The binder covers a patch of helix, loop and strand on a transcription regulator from Lactobacillales, where hydrophobic side chains lie beside polar groups and exposed backbone. The binder is an antibody Fv, with residues numbered sequentially along each chain.

Target sequence: MNQQKRLLKIMEELKKKKSLSLRDIIELTNSSRDTARRDTIKLSDNNLVVRNYGGISLVNSFNKIDGYLDRTNNMTQIKKN

Starting design: VH: QVQLVQSGAEVKKPGSSVKVSCKASGGTLAIYIISWVRQAPGQGLEWMGWILSVLGAPNYAQKFQGRVIITADESSNTAYMELNSLKSEDTAVYYCAKSQNYSTDEYPKELVVALLIWGQGTMVTVSS VL: DIVLTQTPLSLPVSLGDQASISCRSSQSLVNSNGNNVLHWYLQKPGQSPKLLIYKASSRLSGVPDRFSGSGSGTDFTLKISRVEAEDLGVYFCSQSLQGVIFTFGAGTKLELK

A model of the two together, with the target as the first chain:
Amino acid sequence: MNQQKRLLKIMEELKKKKSLSLRDIIELTNSSRDTARRDTIKLSDNNLVVRNYGGISLVNSFNKIDGYLDRTNNMTQIKKN
Amino acid sequence: QVQLVQSGAEVKKPGSSVKVSCKASGGTLAIYIISWVRQAPGQGLEWMGWILSVLGAPNYAQKFQGRVIITADESSNTAYMELNSLKSEDTAVYYCAKSQNYSTDEYPKELVVALLIWGQGTMVTVSS
Amino acid sequence: DIVLTQTPLSLPVSLGDQASISCRSSQSLVNSNGNNVLHWYLQKPGQSPKLLIYKASSRLSGVPDRFSGSGSGTDFTLKISRVEAEDLGVYFCSQSLQGVIFTFGAGTKLELK
Repeated sequence: MNQQKRLLKIMEELKKKKSLSLRDIIELTNSSRDTARRDTIKLSDNNLVVRNYGGISLVNSFNKIDGYLDRTNNMTQIKKN
Repeated sequence: QVQLVQSGAEVKKPGSSVKVSCKASGGTLAIYIISWVRQAPGQGLEWMGWILSVLGAPNYAQKFQGRVIITADESSNTAYMELNSLKSEDTAVYYCAKSQNYSTDEYPKELVVALLIWGQGTMVTVSS
Repeated sequence: DIVLTQTPLSLPVSLGDQASISCRSSQSLVNSNGNNVLHWYLQKPGQSPKLLIYKASSRLSGVPDRFSGSGSGTDFTLKISRVEAEDLGVYFCSQSLQGVIFTFGAGTKLELK
């Protein structure tokens, strides 16, 4: 499975669970620890994902990040028809 | 090595629509934050909206709400920007751009996003 | 809406001159981490904009050290210590304090006298 397919699979699961450990990602993508770590860095650099001490979290499920997704979603709702 | 290649120049009449494509190579567009920015001749830059299609619907600048539609097609690795009800003041170069997050590991962790990878631009001319 | 005001709008120089470009924000651009979410781009004639400096003062890889960004809060400056021909073009400041929502300054055209 190439990196692109792994990243999509990780994101689909992260949408459901809001947080994934590194072991969850290794199991999900059937990859090495090094590969899973590189995938998490790629997501945090390019997406609304943050790294933490055991894996990754989607920004709005982390509670420590001051409402980035809510601010973005609120802008969308404010701008609706 | 992500690259963004846009569709070619277009000439349109007032009241019509234009749809500009932005194809990504060297990465998976669906996980990228893609913004659309336009520049009227001799003018500055104007942000139009963004999409992160894997997470949900696009987001639009207030000025363009109701006229712009931003979409992405994962199978072709291509983003699209459609602008409706064109007017002469919509004559501009339209850019797609991929965001890069420059946040630190400090808490609370916040996004610090800049536009790192730009397409070559698509000239759209609206004239009667 | 956060408004960015750039001065000057046109900056005629000779090669080798020092250049200084100001960007003033209608609101503080400091986020809760203490970072200034202000960026600088250069657009050369006929080209797409290119990122030069992010977070007010961090040079992108490959950007010469003659470029330096400074300032905090509402007042920011881009300096070029010795202008070269490849530095000519339009410089834009930009903010993204609210994540992926951008506004831009009107631009400063760096051009030969």

Every structure here is predicted, and every binding outcome is computed from those structures rather than measured.

At the start, heavy-chain Ile33, Trp50, Leu52 and Leu111 gather around target Leu48, while heavy-chain Lys98, Gln100 and Asn101 hydrogen-bond along target Ser44 to Asn46. Each candidate is made from the running best and compared with it.

## Candidate 1

Q: Can you characterise the binding outcome of heavy-chain L111N/light-chain V100P?

A: Greatly improved binding is predicted. In CDR-H3, Leu111 rests against target Leu48, whereas Asn111 hydrogen-bonds to target Asn47 and the backbone of Val49. A small amide plausibly suits these polar groups better than a hydrocarbon does. Light-chain Pro100, in CDR-L3, grazes target Ser61, where valine has no lasting contact.

The binder also shifts, bringing heavy-chain Ile33 and Trp50 onto target Phe62 and giving up the heavy-chain Ile31 backbone bond to target Asn47. The substitutions share the credit, and both enter the running best.

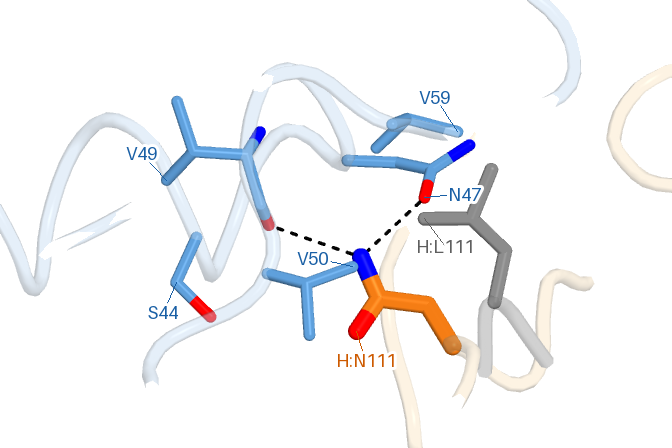
Heavy-chain L111N near target Asn47 and Val49, with the old binder laid onto the new pose, the old side chain gray, the new one orange and target residues blue. Here and below, any dashes link polar atoms that lie close in one sampled model; the text follows the consensus of the predictions, so the two can differ.

## Candidate 2

Q: How would you describe the impact of heavy-chain N101D/Y107R on binding?

A: Strongly negative, by prediction. In CDR-H3, Asn101 hydrogen-bonds with target Ser44 and Asp45, and Tyr107 lies against target Asn52 and Tyr53. The variant cannot be placed reliably, so its contacts are unknown. Aspartate would remove a hydrogen-bond donor and put negative charge beside target Asp45, while arginine would remove an aromatic face. Either could hurt.

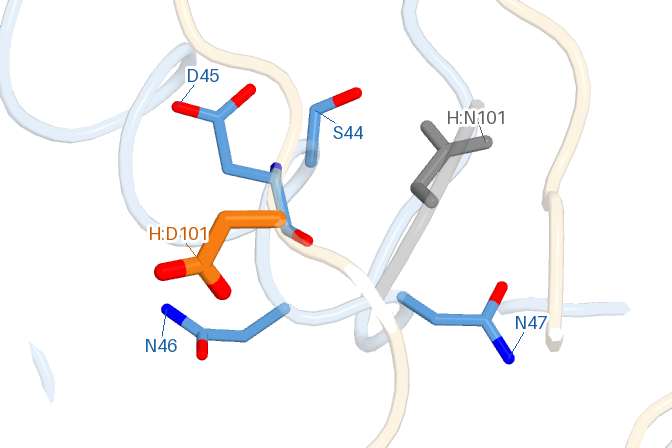
Heavy-chain N101D laid onto the earlier pose, beside target Ser44, Asp45, Asn46 and Asn47.

## Candidate 3

Q: Is heavy-chain P58W/E110D a gain, a loss or neutral for binding?

A: A large predicted loss. Pro58 in CDR-H2 has no regular partner, while Trp58 reaches target Met75 and Gln77. Shortening CDR-H3 Glu110 to aspartate removes a faint contact with target Val50. As the binder moves, heavy-chain Thr28 loses its hydrogen bond to target Gln4, and heavy-chain Asn101 lets go of target Asp45. The new packing may come at the expense of more useful contacts.

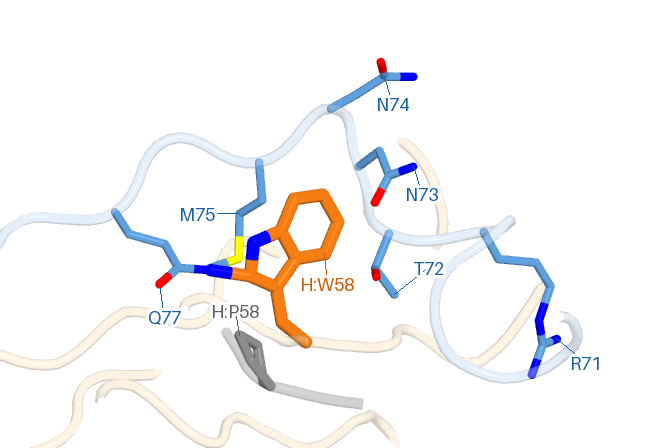
Heavy-chain P58W with target Arg71 to Met75 and Gln77.

## Candidate 4

Q: True or false: compared with the running best, heavy-chain Y107W/light-chain P100E changes binding very little?

A: False; predicted binding deteriorates sharply. Heavy-chain Tyr107 sits against target Asn52 and Tyr53, and light-chain Pro100 brushes target Ser61. No trustworthy arrangement emerges for the variant. Tryptophan may be too bulky, or glutamate may alter the light-chain loop, but there are no new contacts to settle the matter.

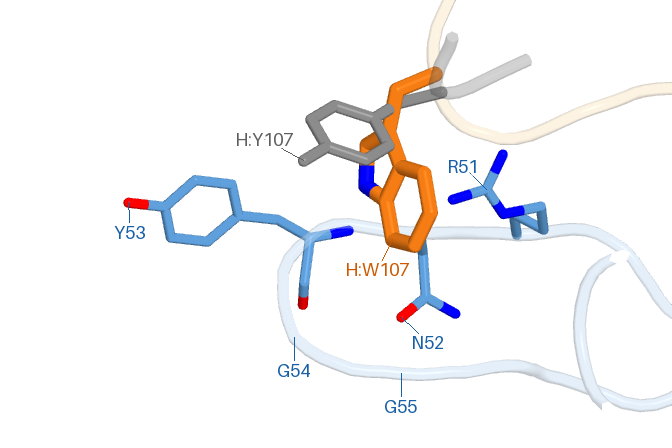
Heavy-chain Y107W laid onto the earlier pose, near target Arg51, Asn52 and Tyr53.

## Candidate 5

Q: How would you characterise the binding outcome of heavy-chain A57S/P58T?

A: Improved binding is predicted. In CDR-H2, Ala57 only skims target Arg71, and neither Ser57 nor the old or new residue at 58 holds a target contact. Direct contacts do not explain the gain, although the pose changes and replacing proline may let the loop settle differently. Both substitutions are carried forward.

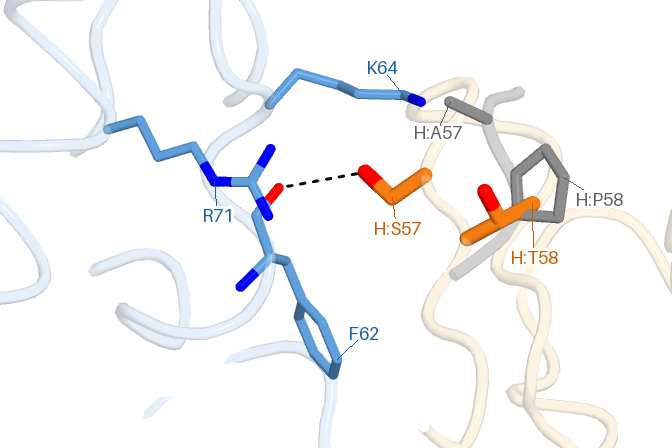
Heavy-chain A57S/P58T with target Phe62, Lys64 and Arg71.

## Candidate 6

Q: What impact would you expect heavy-chain V54L/N111Q to have on binding?

A: Very negative, the prediction suggests. In CDR-H2, Leu54 keeps valine's contact with target Met11 and adds Leu8. In CDR-H3, Gln111 bonds to the backbone of target Ser44 and Val49 and meets Val59, but only leans on target Asn47, which asparagine hydrogen-bonds. Heavy-chain Asn101 also loses its packing against that residue. The longer amide may push the loop out of register.

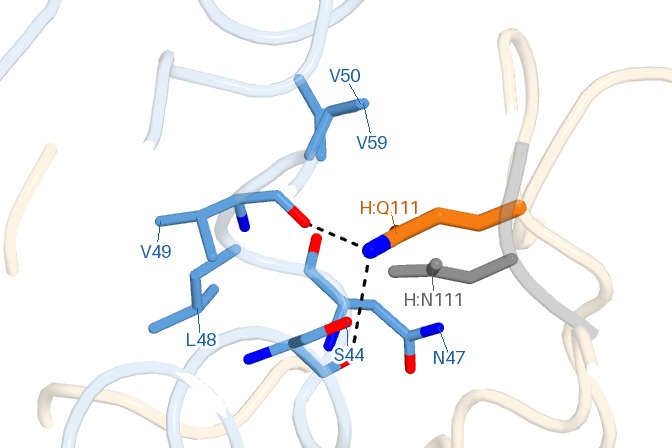
Heavy-chain N111Q among target Ser44, Asn47, Val49 and Val59.

## Candidate 7

Q: Would you label heavy-chain S99V/Y102M as gain, loss or neutral for binding?

A: A predicted gain. Both positions lie in CDR-H3. Ser99 has no persistent contact, while Val99 lightly meets target Asp45, Asn46 and Asn47. Neither tyrosine nor methionine at 102 engages the target. The pose adjusts and heavy-chain Glu106 gains a salt bridge with target Arg51, so the benefit may come indirectly, through loop shape. Both substitutions join the running best.

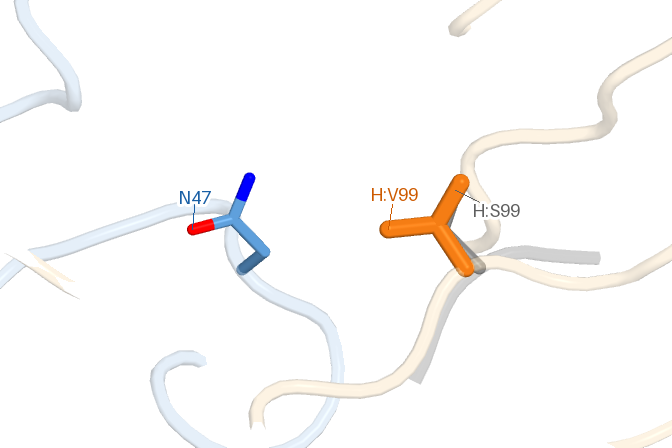
Heavy-chain S99V beside target Asn47.

## Candidate 8

Q: True or false: heavy-chain G56D/N111V leaves binding close to that of the running best?

A: False; modelled binding falls steeply. In CDR-H2, Asp56 forms a salt bridge with target Lys15, where glycine has no stable contact. Heavy-chain Val111 touches target Val59, but its side chain cannot make asparagine's hydrogen bonds to target Asn47 and Val49. The shifted binder also gives up contacts with target Gln4, Leu48 and Phe62. The new charge pair apparently cannot compensate.

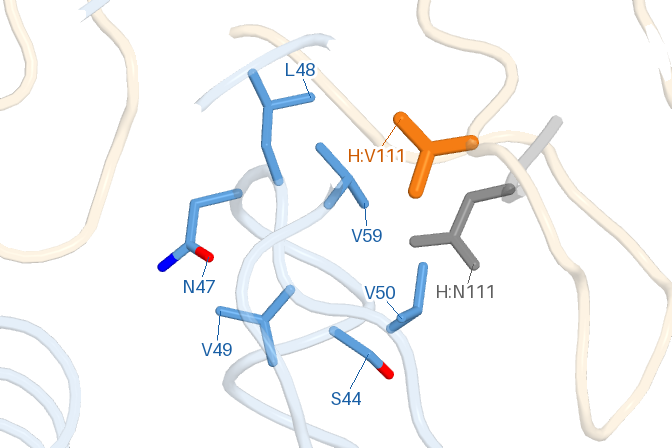
Heavy-chain N111V among target Asn47, Val49 and Val59.

## Candidate 9

Q: Can you characterise binding after heavy-chain I33F/V113P?

A: Impaired binding is predicted. Ile33 in CDR-H1 fits against target Asn47, Leu48 and Phe62; phenylalanine loses Leu48 from that set. In CDR-H3, proline reduces Val113's packing on target Asn47 to a glancing touch. Heavy-chain Trp50 leaves target Phe62, and heavy-chain Glu106 loses its salt bridges to target Arg37 and Arg51. Either the larger ring or the constrained backbone could be displacing the binder.

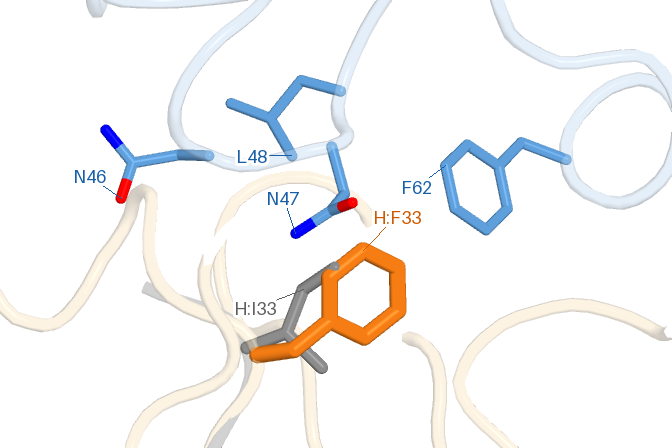
Heavy-chain I33F near target Asn47, Leu48 and Phe62, with the old binder laid onto the new pose.

## Candidate 10

Q: How would you describe the effect of heavy-chain I33M/G56M on binding?

A: Negative, as modelled. Heavy-chain Met33 retains target Phe62 but loses isoleucine's contacts with Asn47 and Leu48. Heavy-chain Met56 reaches target Met75 and Lys80, which glycine does not. Packing near the end of the target chain seems a poor exchange for a close fit at the centre of the site.

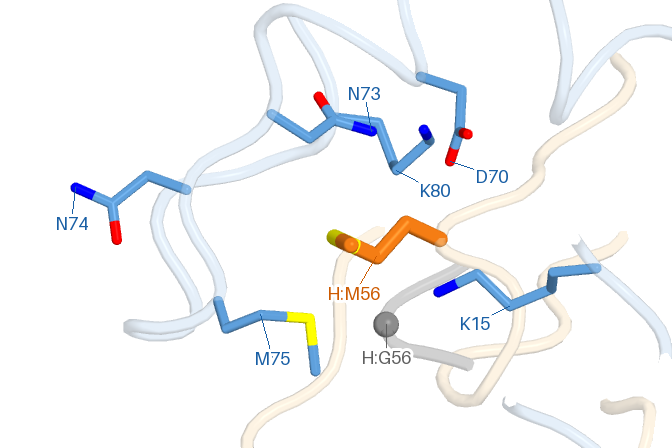
Heavy-chain G56M with target Lys15, Met75 and Lys80.

## Candidate 11

Q: Gain, loss or neutral: which label fits heavy-chain T28G/N111Y?

A: A large loss in computed binding. In CDR-H1, glycine gives up Thr28's hydrogen bond to target Gln4 and scarcely reaches it. Heavy-chain Tyr111 keeps the bond to the target Val49 backbone and lies against Asn47, Val50 and Val59, but the hydrogen bond to Asn47 disappears. Heavy-chain Asn101 gains a backbone bond to target Asn47 while losing its bond to the Ser44 side chain. The ring may be too large to preserve the polar network.

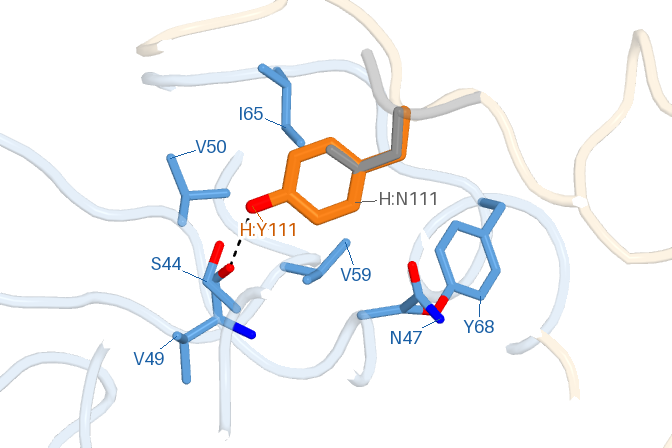
Heavy-chain N111Y near target Asn47, Val49, Val50 and Val59, with the old binder laid onto the new pose.

## Candidate 12

Q: True or false: relative to the running best, heavy-chain K109E/N111L makes little difference to binding?

A: False; binding is predicted to be far weaker. In CDR-H3, Glu109 loses lysine's slight contact with target Val50. Heavy-chain Leu111 rests on target Val59 without the hydrogen bonds to Asn47 and Val49, and heavy-chain Asn101 loosens its hold on target Ser44. This fits a preference for asparagine at 111, though the charge reversal may contribute.

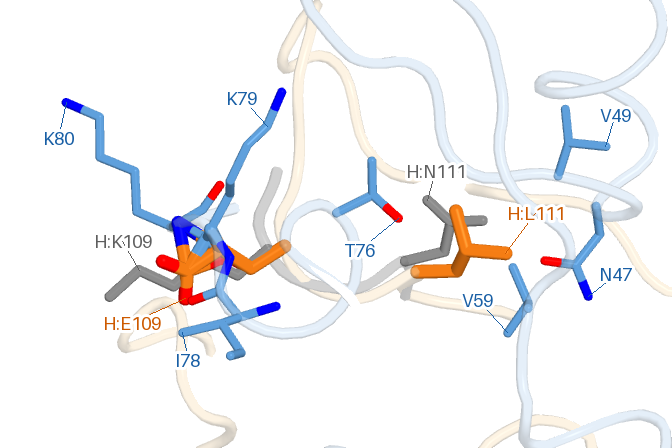
Heavy-chain K109E/N111L with target Asn47, Val49, Val59 and Lys79, the old binder laid onto the new pose.

## Candidate 13

Q: What binding outcome would you assign to heavy-chain I33S/N59E?

A: Impaired binding, by prediction. Heavy-chain Ser33 keeps none of isoleucine's packing against target Asn47, Leu48 and Phe62, probably because it is too small and polar. Position 59 in CDR-H2 has no consistent contact before or after. The pose shifts, and heavy-chain Glu106 loses its salt bridge to target Arg37.

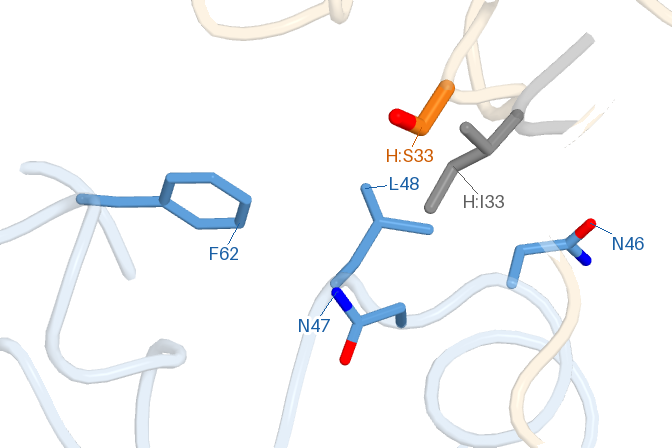
Heavy-chain I33S with target Asn46, Asn47, Leu48 and Phe62.

## Candidate 14

Q: How would you describe the impact of heavy-chain T28S/I31L on binding?

A: Negligible, according to the prediction. In CDR-H1, Ser28 loses threonine's hydrogen bond and most of its contact with target Gln4. Heavy-chain Leu31 keeps isoleucine's contact with target Leu48, adding Leu7, Leu8 and a backbone bond to Asn46, while heavy-chain Tyr32 slips off target Asn46. Gains and losses may cancel, and the running best stays unchanged.

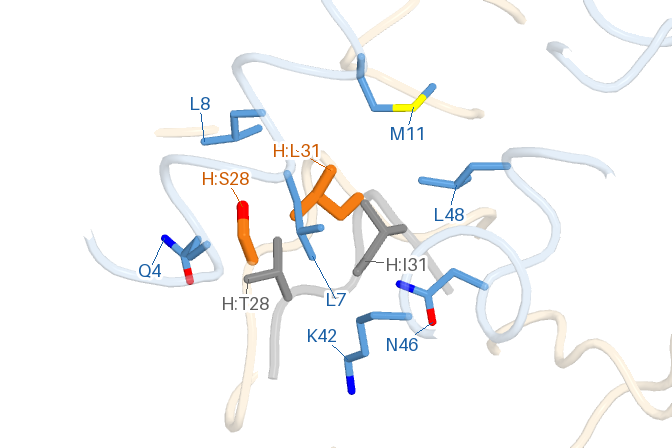
Heavy-chain T28S/I31L with target Gln4, Leu7, Leu8, Asn46 and Leu48.

## Candidate 15

Q: Does heavy-chain N111R/V113T count as gain, loss or neutral for binding?

A: A large predicted loss. Heavy-chain Arg111 stretches across target Asn47, Val59 and Phe62 without asparagine's hydrogen bonds, and heavy-chain Thr113 meets target Asn47 more faintly than valine does. Heavy-chain Val99 gains a backbone bond to that residue, but heavy-chain Asn101 loses contacts with target Ser44, and heavy-chain Glu106 parts from target Arg37. A long, charged side chain probably fits this spot poorly.

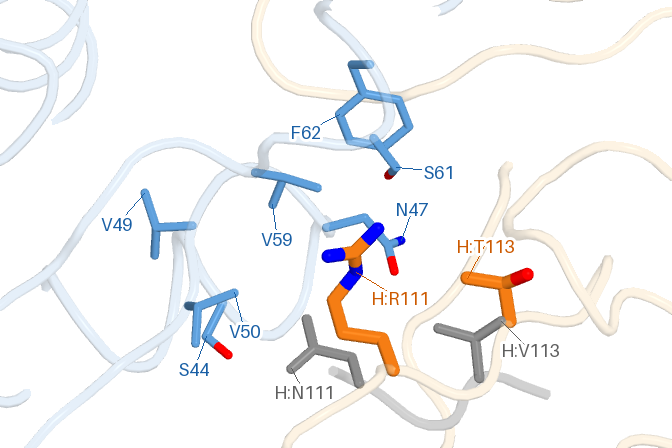
Heavy-chain N111R/V113T with target Asn47, Val49, Val59 and Phe62.

## What the predictions favor

The best design is candidate 7, which carries heavy-chain A57S/P58T/S99V/Y102M/L111N and light-chain V100P. Its interface is modelled with confidence, and its predicted binding is far better than the starting design's.

Final design: VH: QVQLVQSGAEVKKPGSSVKVSCKASGGTLAIYIISWVRQAPGQGLEWMGWILSVLGSTNYAQKFQGRVIITADESSNTAYMELNSLKSEDTAVYYCAKVQNMSTDEYPKENVVALLIWGQGTMVTVSS VL: DIVLTQTPLSLPVSLGDQASISCRSSQSLVNSNGNNVLHWYLQKPGQSPKLLIYKASSRLSGVPDRFSGSGSGTDFTLKISRVEAEDLGVYFCSQSLQGPIFTFGAGTKLELK

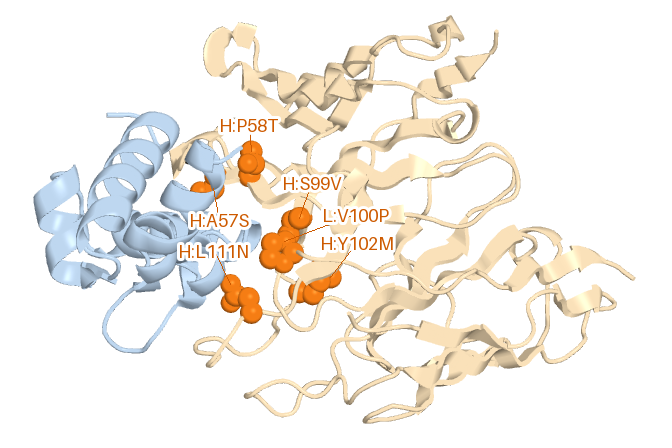
The final complex, with the target pale blue, the binder pale orange and side chains that differ from the start as orange spheres.

The predictions favor a heavy-chain interface with short polar side chains along target Ser44 to Val49. Heavy-chain Asn111 bonds to target Asn47 and the Val49 backbone, alongside the bonds made by heavy-chain Lys98, Gln100 and Asn101. Every candidate replacing Asn111 loses its Asn47 bond and fares much worse. Each also carries another substitution, so the case rests on the repeated pattern.

Beside this network, they favor hydrophobic packing: heavy-chain Ile33, Trp50 and Leu52 over the target's Leu48 and Phe62 patch, and heavy-chain Val54 and Leu55 on target Met11. Of the residues tried at heavy-chain 33, only isoleucine packs against target Leu48. The best design also sets an acid, heavy-chain Glu106, against target Arg37 and Arg51, and an aromatic ring, heavy-chain Tyr107, against target Arg51 to Tyr53.

Positions with little direct contact, such as heavy-chain 57, 58, 99 and 102, offer room for predicted improvement, and heavy-chain 28 and 31 tolerate a conservative pair of substitutions. The predictions argue against longer or hydrophobic side chains at heavy-chain 111, against disturbing heavy-chain Ile33, Asn101 or Tyr107, and against adding peripheral contacts at the cost of the central hydrogen bonds and packing.